# Reading a nanobody interface with a CdiI immunity protein

The starting design is a 124-residue nanobody (VHH) modelled against a CdiI immunity protein domain-containing protein from Enterobacterales.

Target sequence: MFIVYLWDKVVGESITALEDFPGNESFLIRDDRCRYPLLSELSNCDMEIFSDEQLGELREEISNLMRYELSGQDVQDYLLSVIALIDQADSDSKSILFSPF

Starting binder: QVQLQESGGGLVQAGGSLRLSCAASGRTSSLKRVGWFRQAPGKEREFVATVRWSGDSTVYADFVKGRFTLSRDNAKNMVYLQMNSLKPEDTAVYYCGATTFYFVLDRESNADYWGQGTQVTVSS

Backbone model:
């Protein structure tokens, strides 16, 4: 399970997190590096931090998951929450951290 | 379209107890978390306790240290904060906050909806 944080990489600590969503690795991890260059970096072995211009790319990848790949209202609501957290990070010049731990 | 209304505030002596209530109405099925925040004069609104709207996951701020208990009445769309062993530093306006996102709701910016607030005053 990934925990998704709003992350302050300057201080090295989380600001807040999304609620736990068990099994989210099954839809967040992407194998297609052409379609999902950022989400394809996710693994169960490492944390990944996305910042700055990557936030717009990440937002688009999440939107494409919702639009073309996934259904189910709970998954859609969760992905909307990821987008809302990305928008907060972009607005506040912060980062998004995906942690499998 | 969710409305939140707090009640149960008042004046109490140190060591006393109060129970705060938050009534939710409107599209309450869209809520993910509801919780309590407080704001003392000259301070920012701070997290006290939250619970999942449809579940058991409760989170408390560290300063609570077992003194407050958050509960729900699903039939009445009510959330309660039982506050025991009250201290003068607990004096604040207490707000009910709620979110429709999968946020932990441990920050003011995570809430989509707020109540009007209820004053709690703890005298020494």

Numbering runs sequentially along each chain, without an antibody scheme. The binder's CDR3 lies along target residues I15–E19, a strand running into a loop, and reaches the helical surface around Y78, S81 and A84. Binder K32 (CDR1) forms a salt bridge with target D77, while R33 (CDR1) and R52 (CDR2) pair with target E19.

Every structure and binding outcome here is a computed prediction, with no affinity measurement behind it. Substitutions are always in the binder, and each mutant is compared with the baseline, the best design so far.

## CDR3 along the target's strand and loop

Do F103Q, D106T and N110S strengthen the binder's modelled hold on the target?

Prediction: No, binding gets much weaker. In the baseline, F103 rests against target L18, D106 grazes T16 and N110 hydrogen-bonds to T16. The mutant has no reliable pose, so its contacts are unknown, but polar glutamine is plausibly a poor partner for leucine.

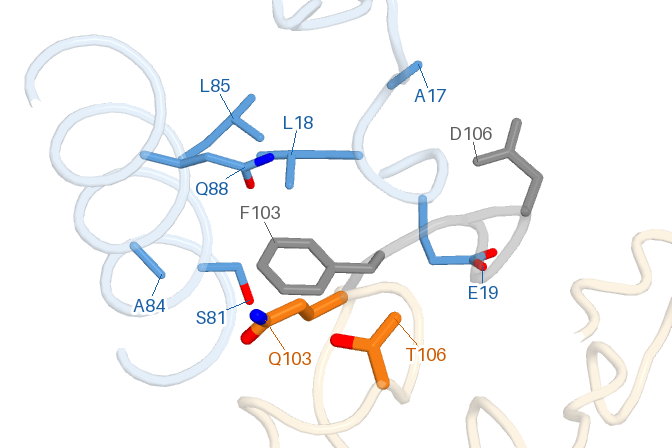
F103Q and D106T near target L18, A84 and L85, with old side chains gray, new ones orange and target residues blue. These views use one predicted model apiece and draw its polar contacts as dashes; the discussion ignores those that don't recur across predictions.

Can V104I with R107Y be regarded as beneficial for predicted engagement?

Prediction: Yes, highly beneficial. I104 keeps valine's backbone hydrogen bond and packing with target A17 and also reaches E19. Y107 covers target I15 and T16, as arginine does, and adds L6 and Q88. Elsewhere, binder F103 gains L85 and N110 hydrogen-bonds to Q88. Broader nonpolar contact probably helps, and this pair becomes the baseline.

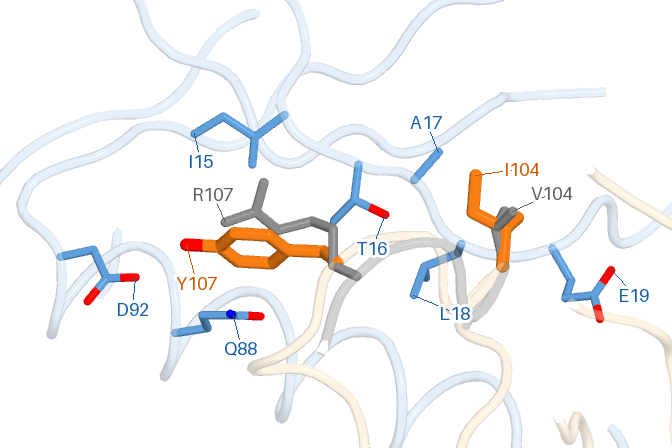
R107Y and V104I beside target I15–E19 and Q88.

Say we engineer in Y102L, F103N and S109N. Gain, loss or no real change in modelled binding?

Prediction: A large loss, with no dependable pose. Baseline Y102 touches target E19, F21, D77, Y78 and S81, while F103 sits against L18, A84 and L85. Removing both rings probably matters more than changing S109, which only brushes Q88.

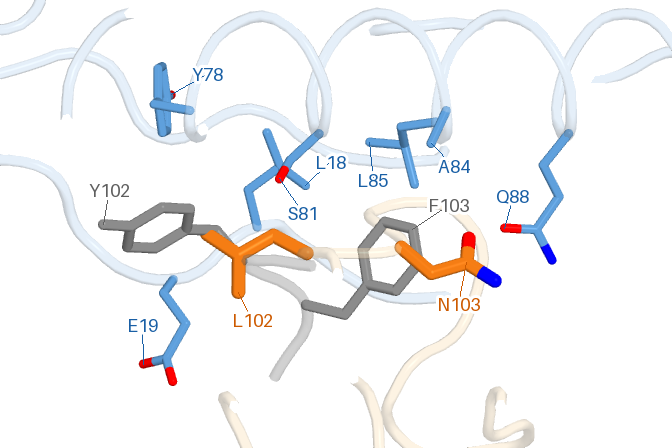
Y102L and F103N laid onto the earlier pose, near target L18, Y78 and S81.

Do F103W and S109L strengthen or weaken the predicted complex?

Prediction: They weaken it greatly, leaving the binder's placement uncertain. Tryptophan is aromatic too, but may be too bulky for the space among target L18, A84 and L85. Leucine at the edge near Q88 could also contribute.

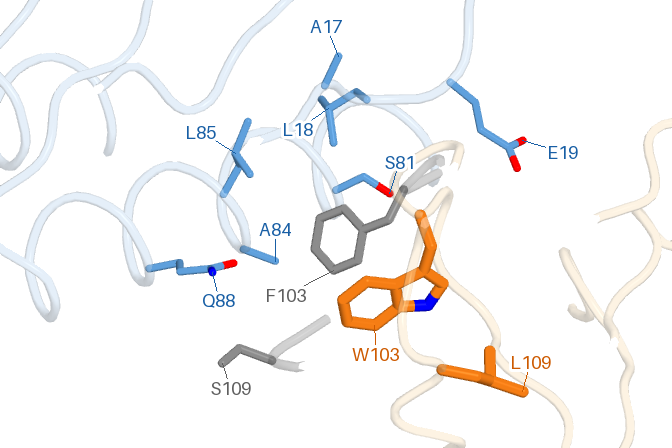
F103W and S109L near target L18, L85 and Q88.

What happens to expected affinity when I104Y and Y107F are introduced?

Prediction: Affinity falls sharply, and no convincing pose emerges. A ring at 104 may crowd target A17 and E19, while phenylalanine removes the hydroxyl at 107 near Q88. Either could be responsible.

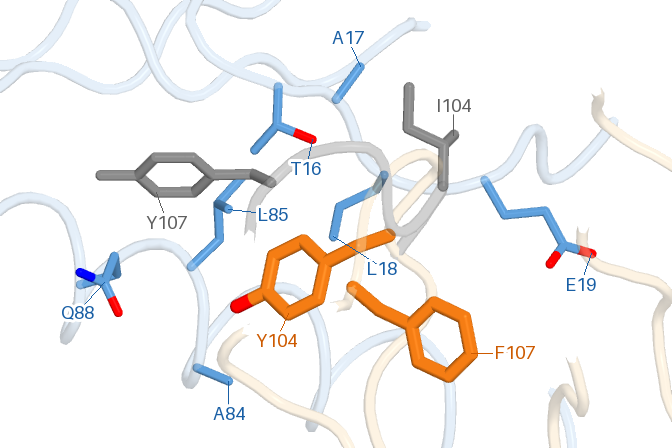
I104Y and Y107F near target A17, E19 and Q88.

## CDR1, CDR2 and CDR3 around E19 and Q88

Do R52K and I104H tighten modelled binding?

Prediction: No, binding gets weaker. Lysine keeps the charge but loses arginine's salt bridge, hardly reaching target E19. H104 still meets A17 and E19, but trades the backbone pairing with A17 for a hydrogen bond to L18's backbone. Binder N110 also loses its bond to Q88.

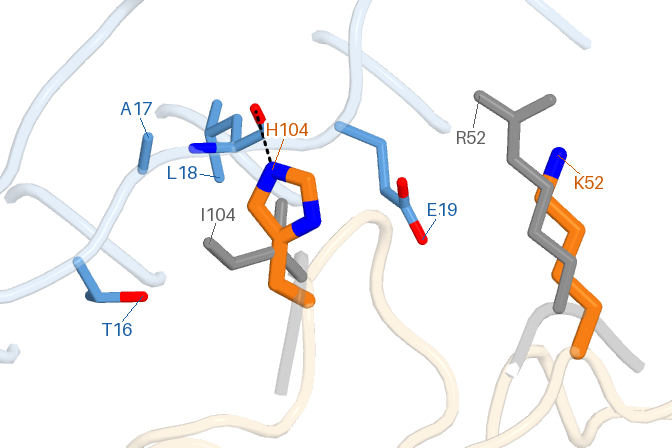
I104H and R52K beside target T16–E19.

Are R33Y and Y102F beneficial for predicted engagement?

Prediction: No, they are strongly detrimental, and the pose becomes unreliable. R33Y removes a positive partner for target E19, and Y102F removes the hydroxyl from a ring lying by D77 and Y78. Their effects cannot be separated.

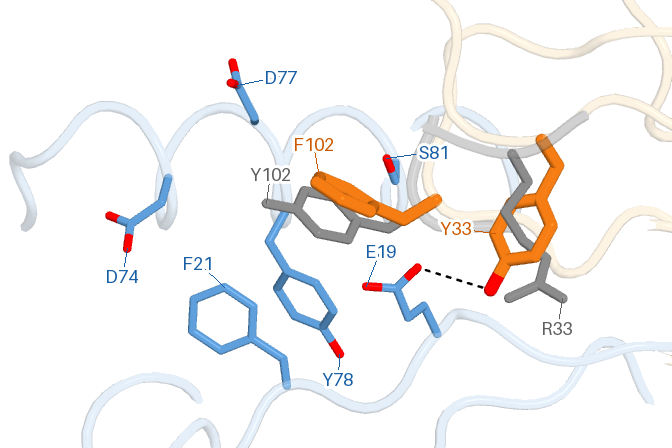
Y102F and R33Y near target E19, D77 and Y78.

Suppose we build in Y107W and S109T. Does modelled binding gain, lose or stay level?

Prediction: It loses heavily, with no trustworthy pose. Threonine is a small change at a marginal contact, so the likelier problem is tryptophan's fit against target L6, I15, T16 and Q88.

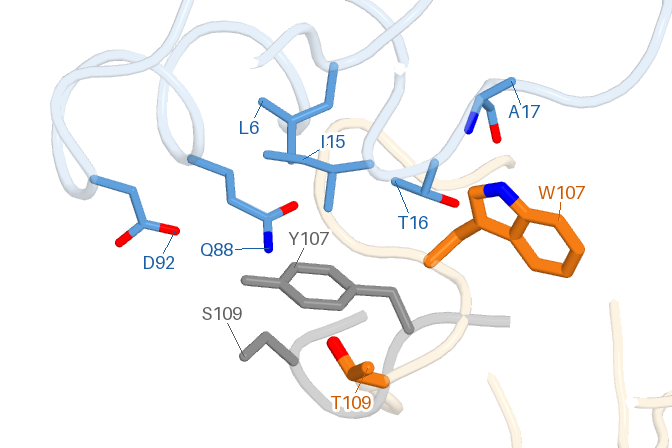
Y107W and S109T laid onto the earlier pose, near target L6, I15 and Q88.

Do K32M, Y107G and N110Y strengthen or weaken the predicted complex?

Prediction: They weaken it severely, and the binder has no settled position. Glycine strips away the side chain covering target L6 and I15, methionine removes a charge near D77, and tyrosine replaces N110's hydrogen-bonding amide at Q88.

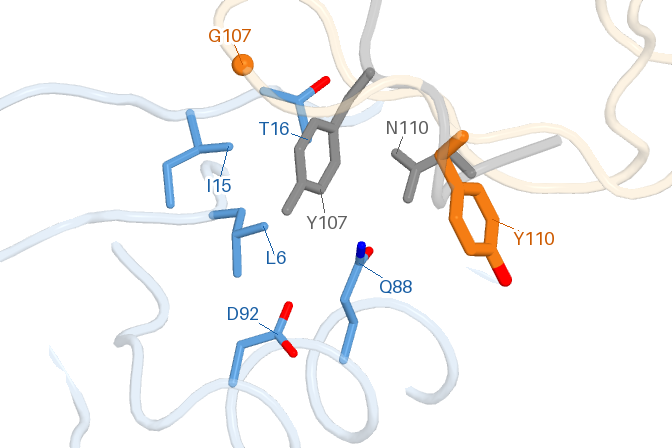
Y107G and N110Y laid onto the earlier pose, near target I15, T16 and Q88.

How does expected affinity respond to F101Y, Y107R and S109D?

Prediction: Affinity falls. Y101 keeps phenylalanine's contacts with target L80, S81 and A84. R107 retains I15 and T16 but gives up L6 and Q88, and D109 puts a negative charge near target D92. Lost packing and repulsion are both possible causes.

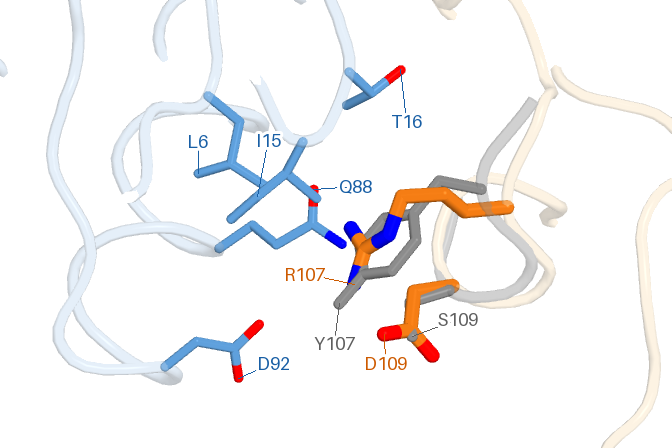
Y107R and S109D near target L6, Q88 and D92.

Do F103T and I104M strengthen the modelled hold?

Prediction: No, binding gets far weaker, with no credible pose. Small, polar threonine probably cannot span target L18, A84 and L85, and flexible methionine may sit less well against A17 and E19.

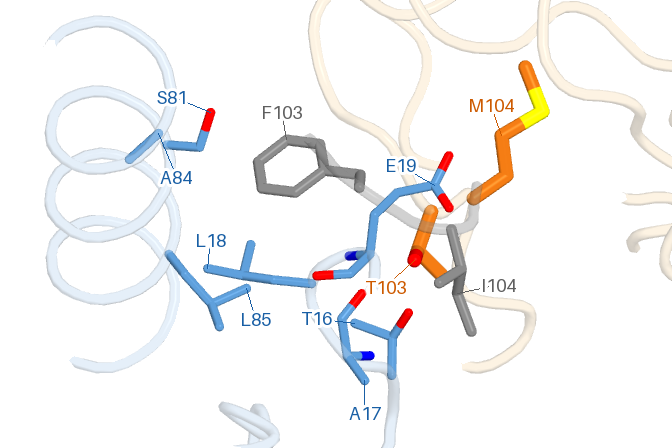
F103T and I104M laid onto the earlier pose, near target A17, L18 and L85.

## CDR3 across the helices and strands

Can N110L with A111V be considered beneficial for predicted engagement?

Prediction: Yes, it is beneficial. L110 exchanges a hydrogen bond to target Q88 for packing against it, while binder Y107 loses that contact. Position 111 makes no steady target contact before or after, so any effect there is presumably indirect. Both substitutions enter the baseline.

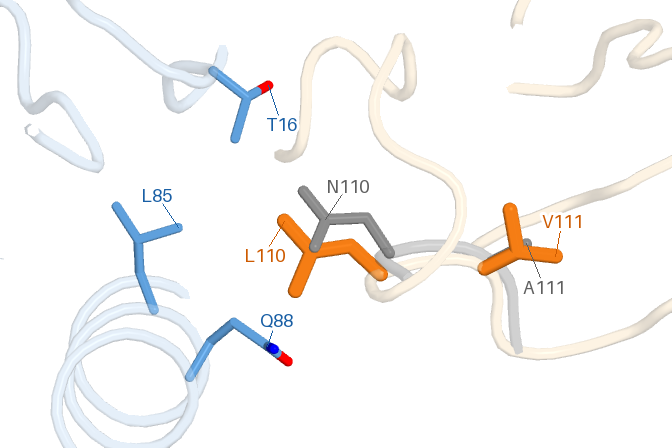
N110L and A111V near target T16, L85 and Q88.

Say we introduce R52Y and Y107N. Gain, loss or no real change in modelled binding?

Prediction: A large loss. Y52 touches target E19 but cannot form a salt bridge. Baseline Y107 covers L6, I15 and T16 and now hydrogen-bonds to D92, whereas short N107 only skims I15 and T16. Binder L110 picks up T16, but Y102 loses F21.

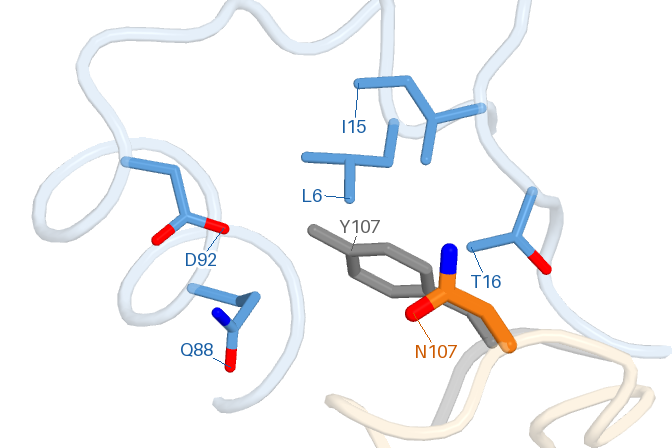
Y107N near target L6, I15, T16 and D92.

Do T100P, F101Y and S109D strengthen or weaken the predicted complex?

Prediction: They strengthen it, and all three join the baseline. The contacts do not readily explain why. Position 100 still has no steady contact, Y101 keeps target L80, S81 and A84, and D109 sits near like-charged D92. Binder K32 gains packing with D77, but Y102 loses F21 and Y107 loses its D92 bond.

Proline may stiffen CDR3. Since F101Y and S109D also appear in the earlier mutant with Y107R, that arginine now looks the likelier cause of its setback, although the backgrounds differ.

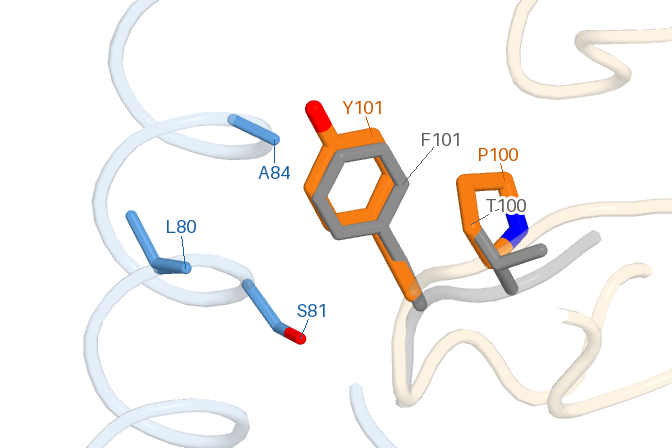
F101Y and T100P near target L80, S81 and A84.

What happens to expected affinity with Y107F and L110Y?

Prediction: Affinity falls steeply, without a reliable pose. Tyrosine may be too large to replace leucine against target Q88. Both Y107F mutants fare badly, hinting that the hydroxyl matters, though neither isolates it.

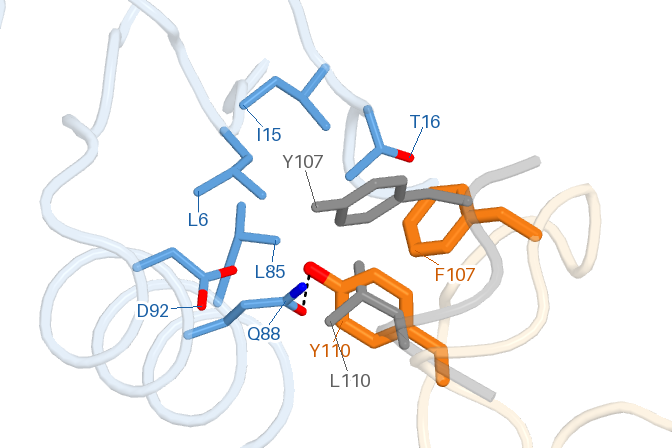
L110Y and Y107F near target L6, I15 and Q88.

Do Y101L and I104V strengthen modelled binding?

Prediction: No, binding gets weaker. L101 keeps only target S81, losing L80 and A84, and V104 holds A17 but no longer reaches E19. Neighboring contacts shift both ways, with binder F103 trading L85 for S81. Both smaller side chains appear to leave useful surface uncovered.

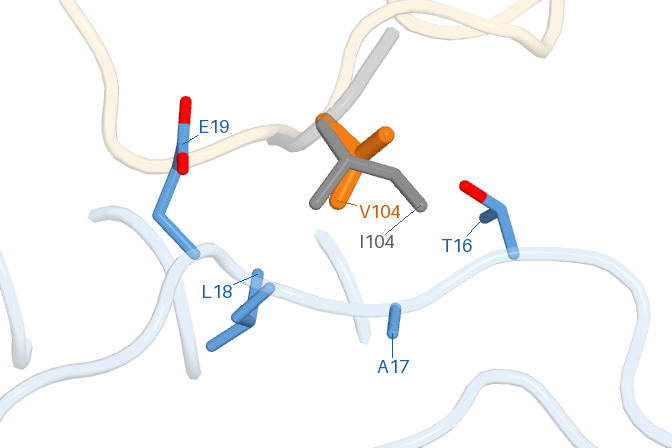
I104V beside target T16–E19.

Are R33Y and Y107L beneficial for predicted engagement?

Prediction: No, they are highly detrimental. Y33 offers target E19 a hydrogen bond in place of a salt bridge, and L107 keeps I15 and T16 but misses L6. Binder K32 also loses its D77 salt bridge, and I104 its A17 packing, despite new contacts with T16.

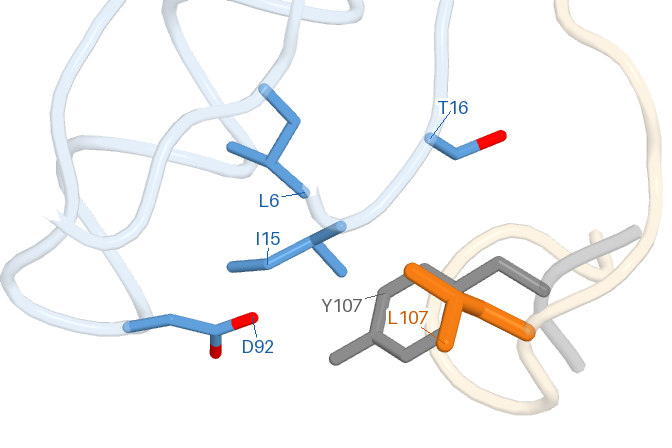
Y107L near target L6, I15 and T16.

Suppose we make R33K and Y101R. Gain, loss or no real change in modelled binding?

Prediction: Loss. K33 preserves the salt bridge to target E19, while R101 keeps only A84 of the ring's three partners. Binder K32 loses D77 and F103 loses L85, although Y102 regains F21. This points more toward position 101, without isolating it.

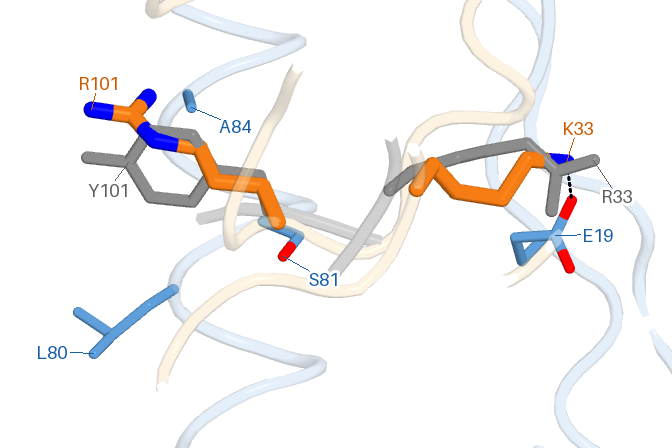
Y101R and R33K near target E19, L80, S81 and A84.

## The whole interface

The best design carries T100P, F101Y, V104I, R107Y, S109D, N110L and A111V. It is predicted to bind far better than the start, with a confidently modelled interface.

Final binder: QVQLQESGGGLVQAGGSLRLSCAASGRTSSLKRVGWFRQAPGKEREFVATVRWSGDSTVYADFVKGRFTLSRDNAKNMVYLQMNSLKPEDTAVYYCGATPYYFILDYEDLVDYWGQGTQVTVSS

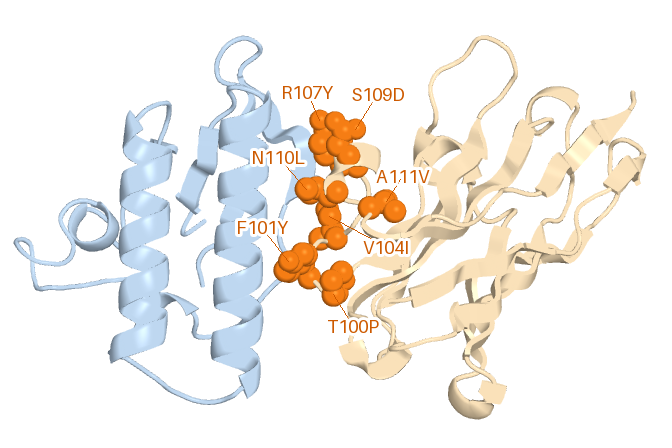
The final complex, with the target pale blue, the binder pale orange and side chains that differ from the start as orange spheres.

The predictions favor a largely aromatic CDR3: phenylalanine or tyrosine at 101 over target L80, S81 and A84, Y102 against E19, D77, Y78 and S81, F103 against L18, A84 and L85, and Y107 over L6, I15 and T16. Isoleucine suits 104 and leucine suits 110, beside target Q88. The backbones of binder 102 and 104 pair with target E19 and A17.

They also favor positive side chains facing the target's acids: K32 for D77, and R33 and R52 for E19. Lysine preserves the bridge at 33 but not at 52. Binder D109 is tolerated near target D92, with no evidence that it helps alone.

The models disfavor replacing Y102, F103 or Y107, even with other aromatics, as well as losing the ring at 101, putting rings at 104 or 110, and removing those positive charges. Every mutant combines substitutions, so these preferences remain inferences.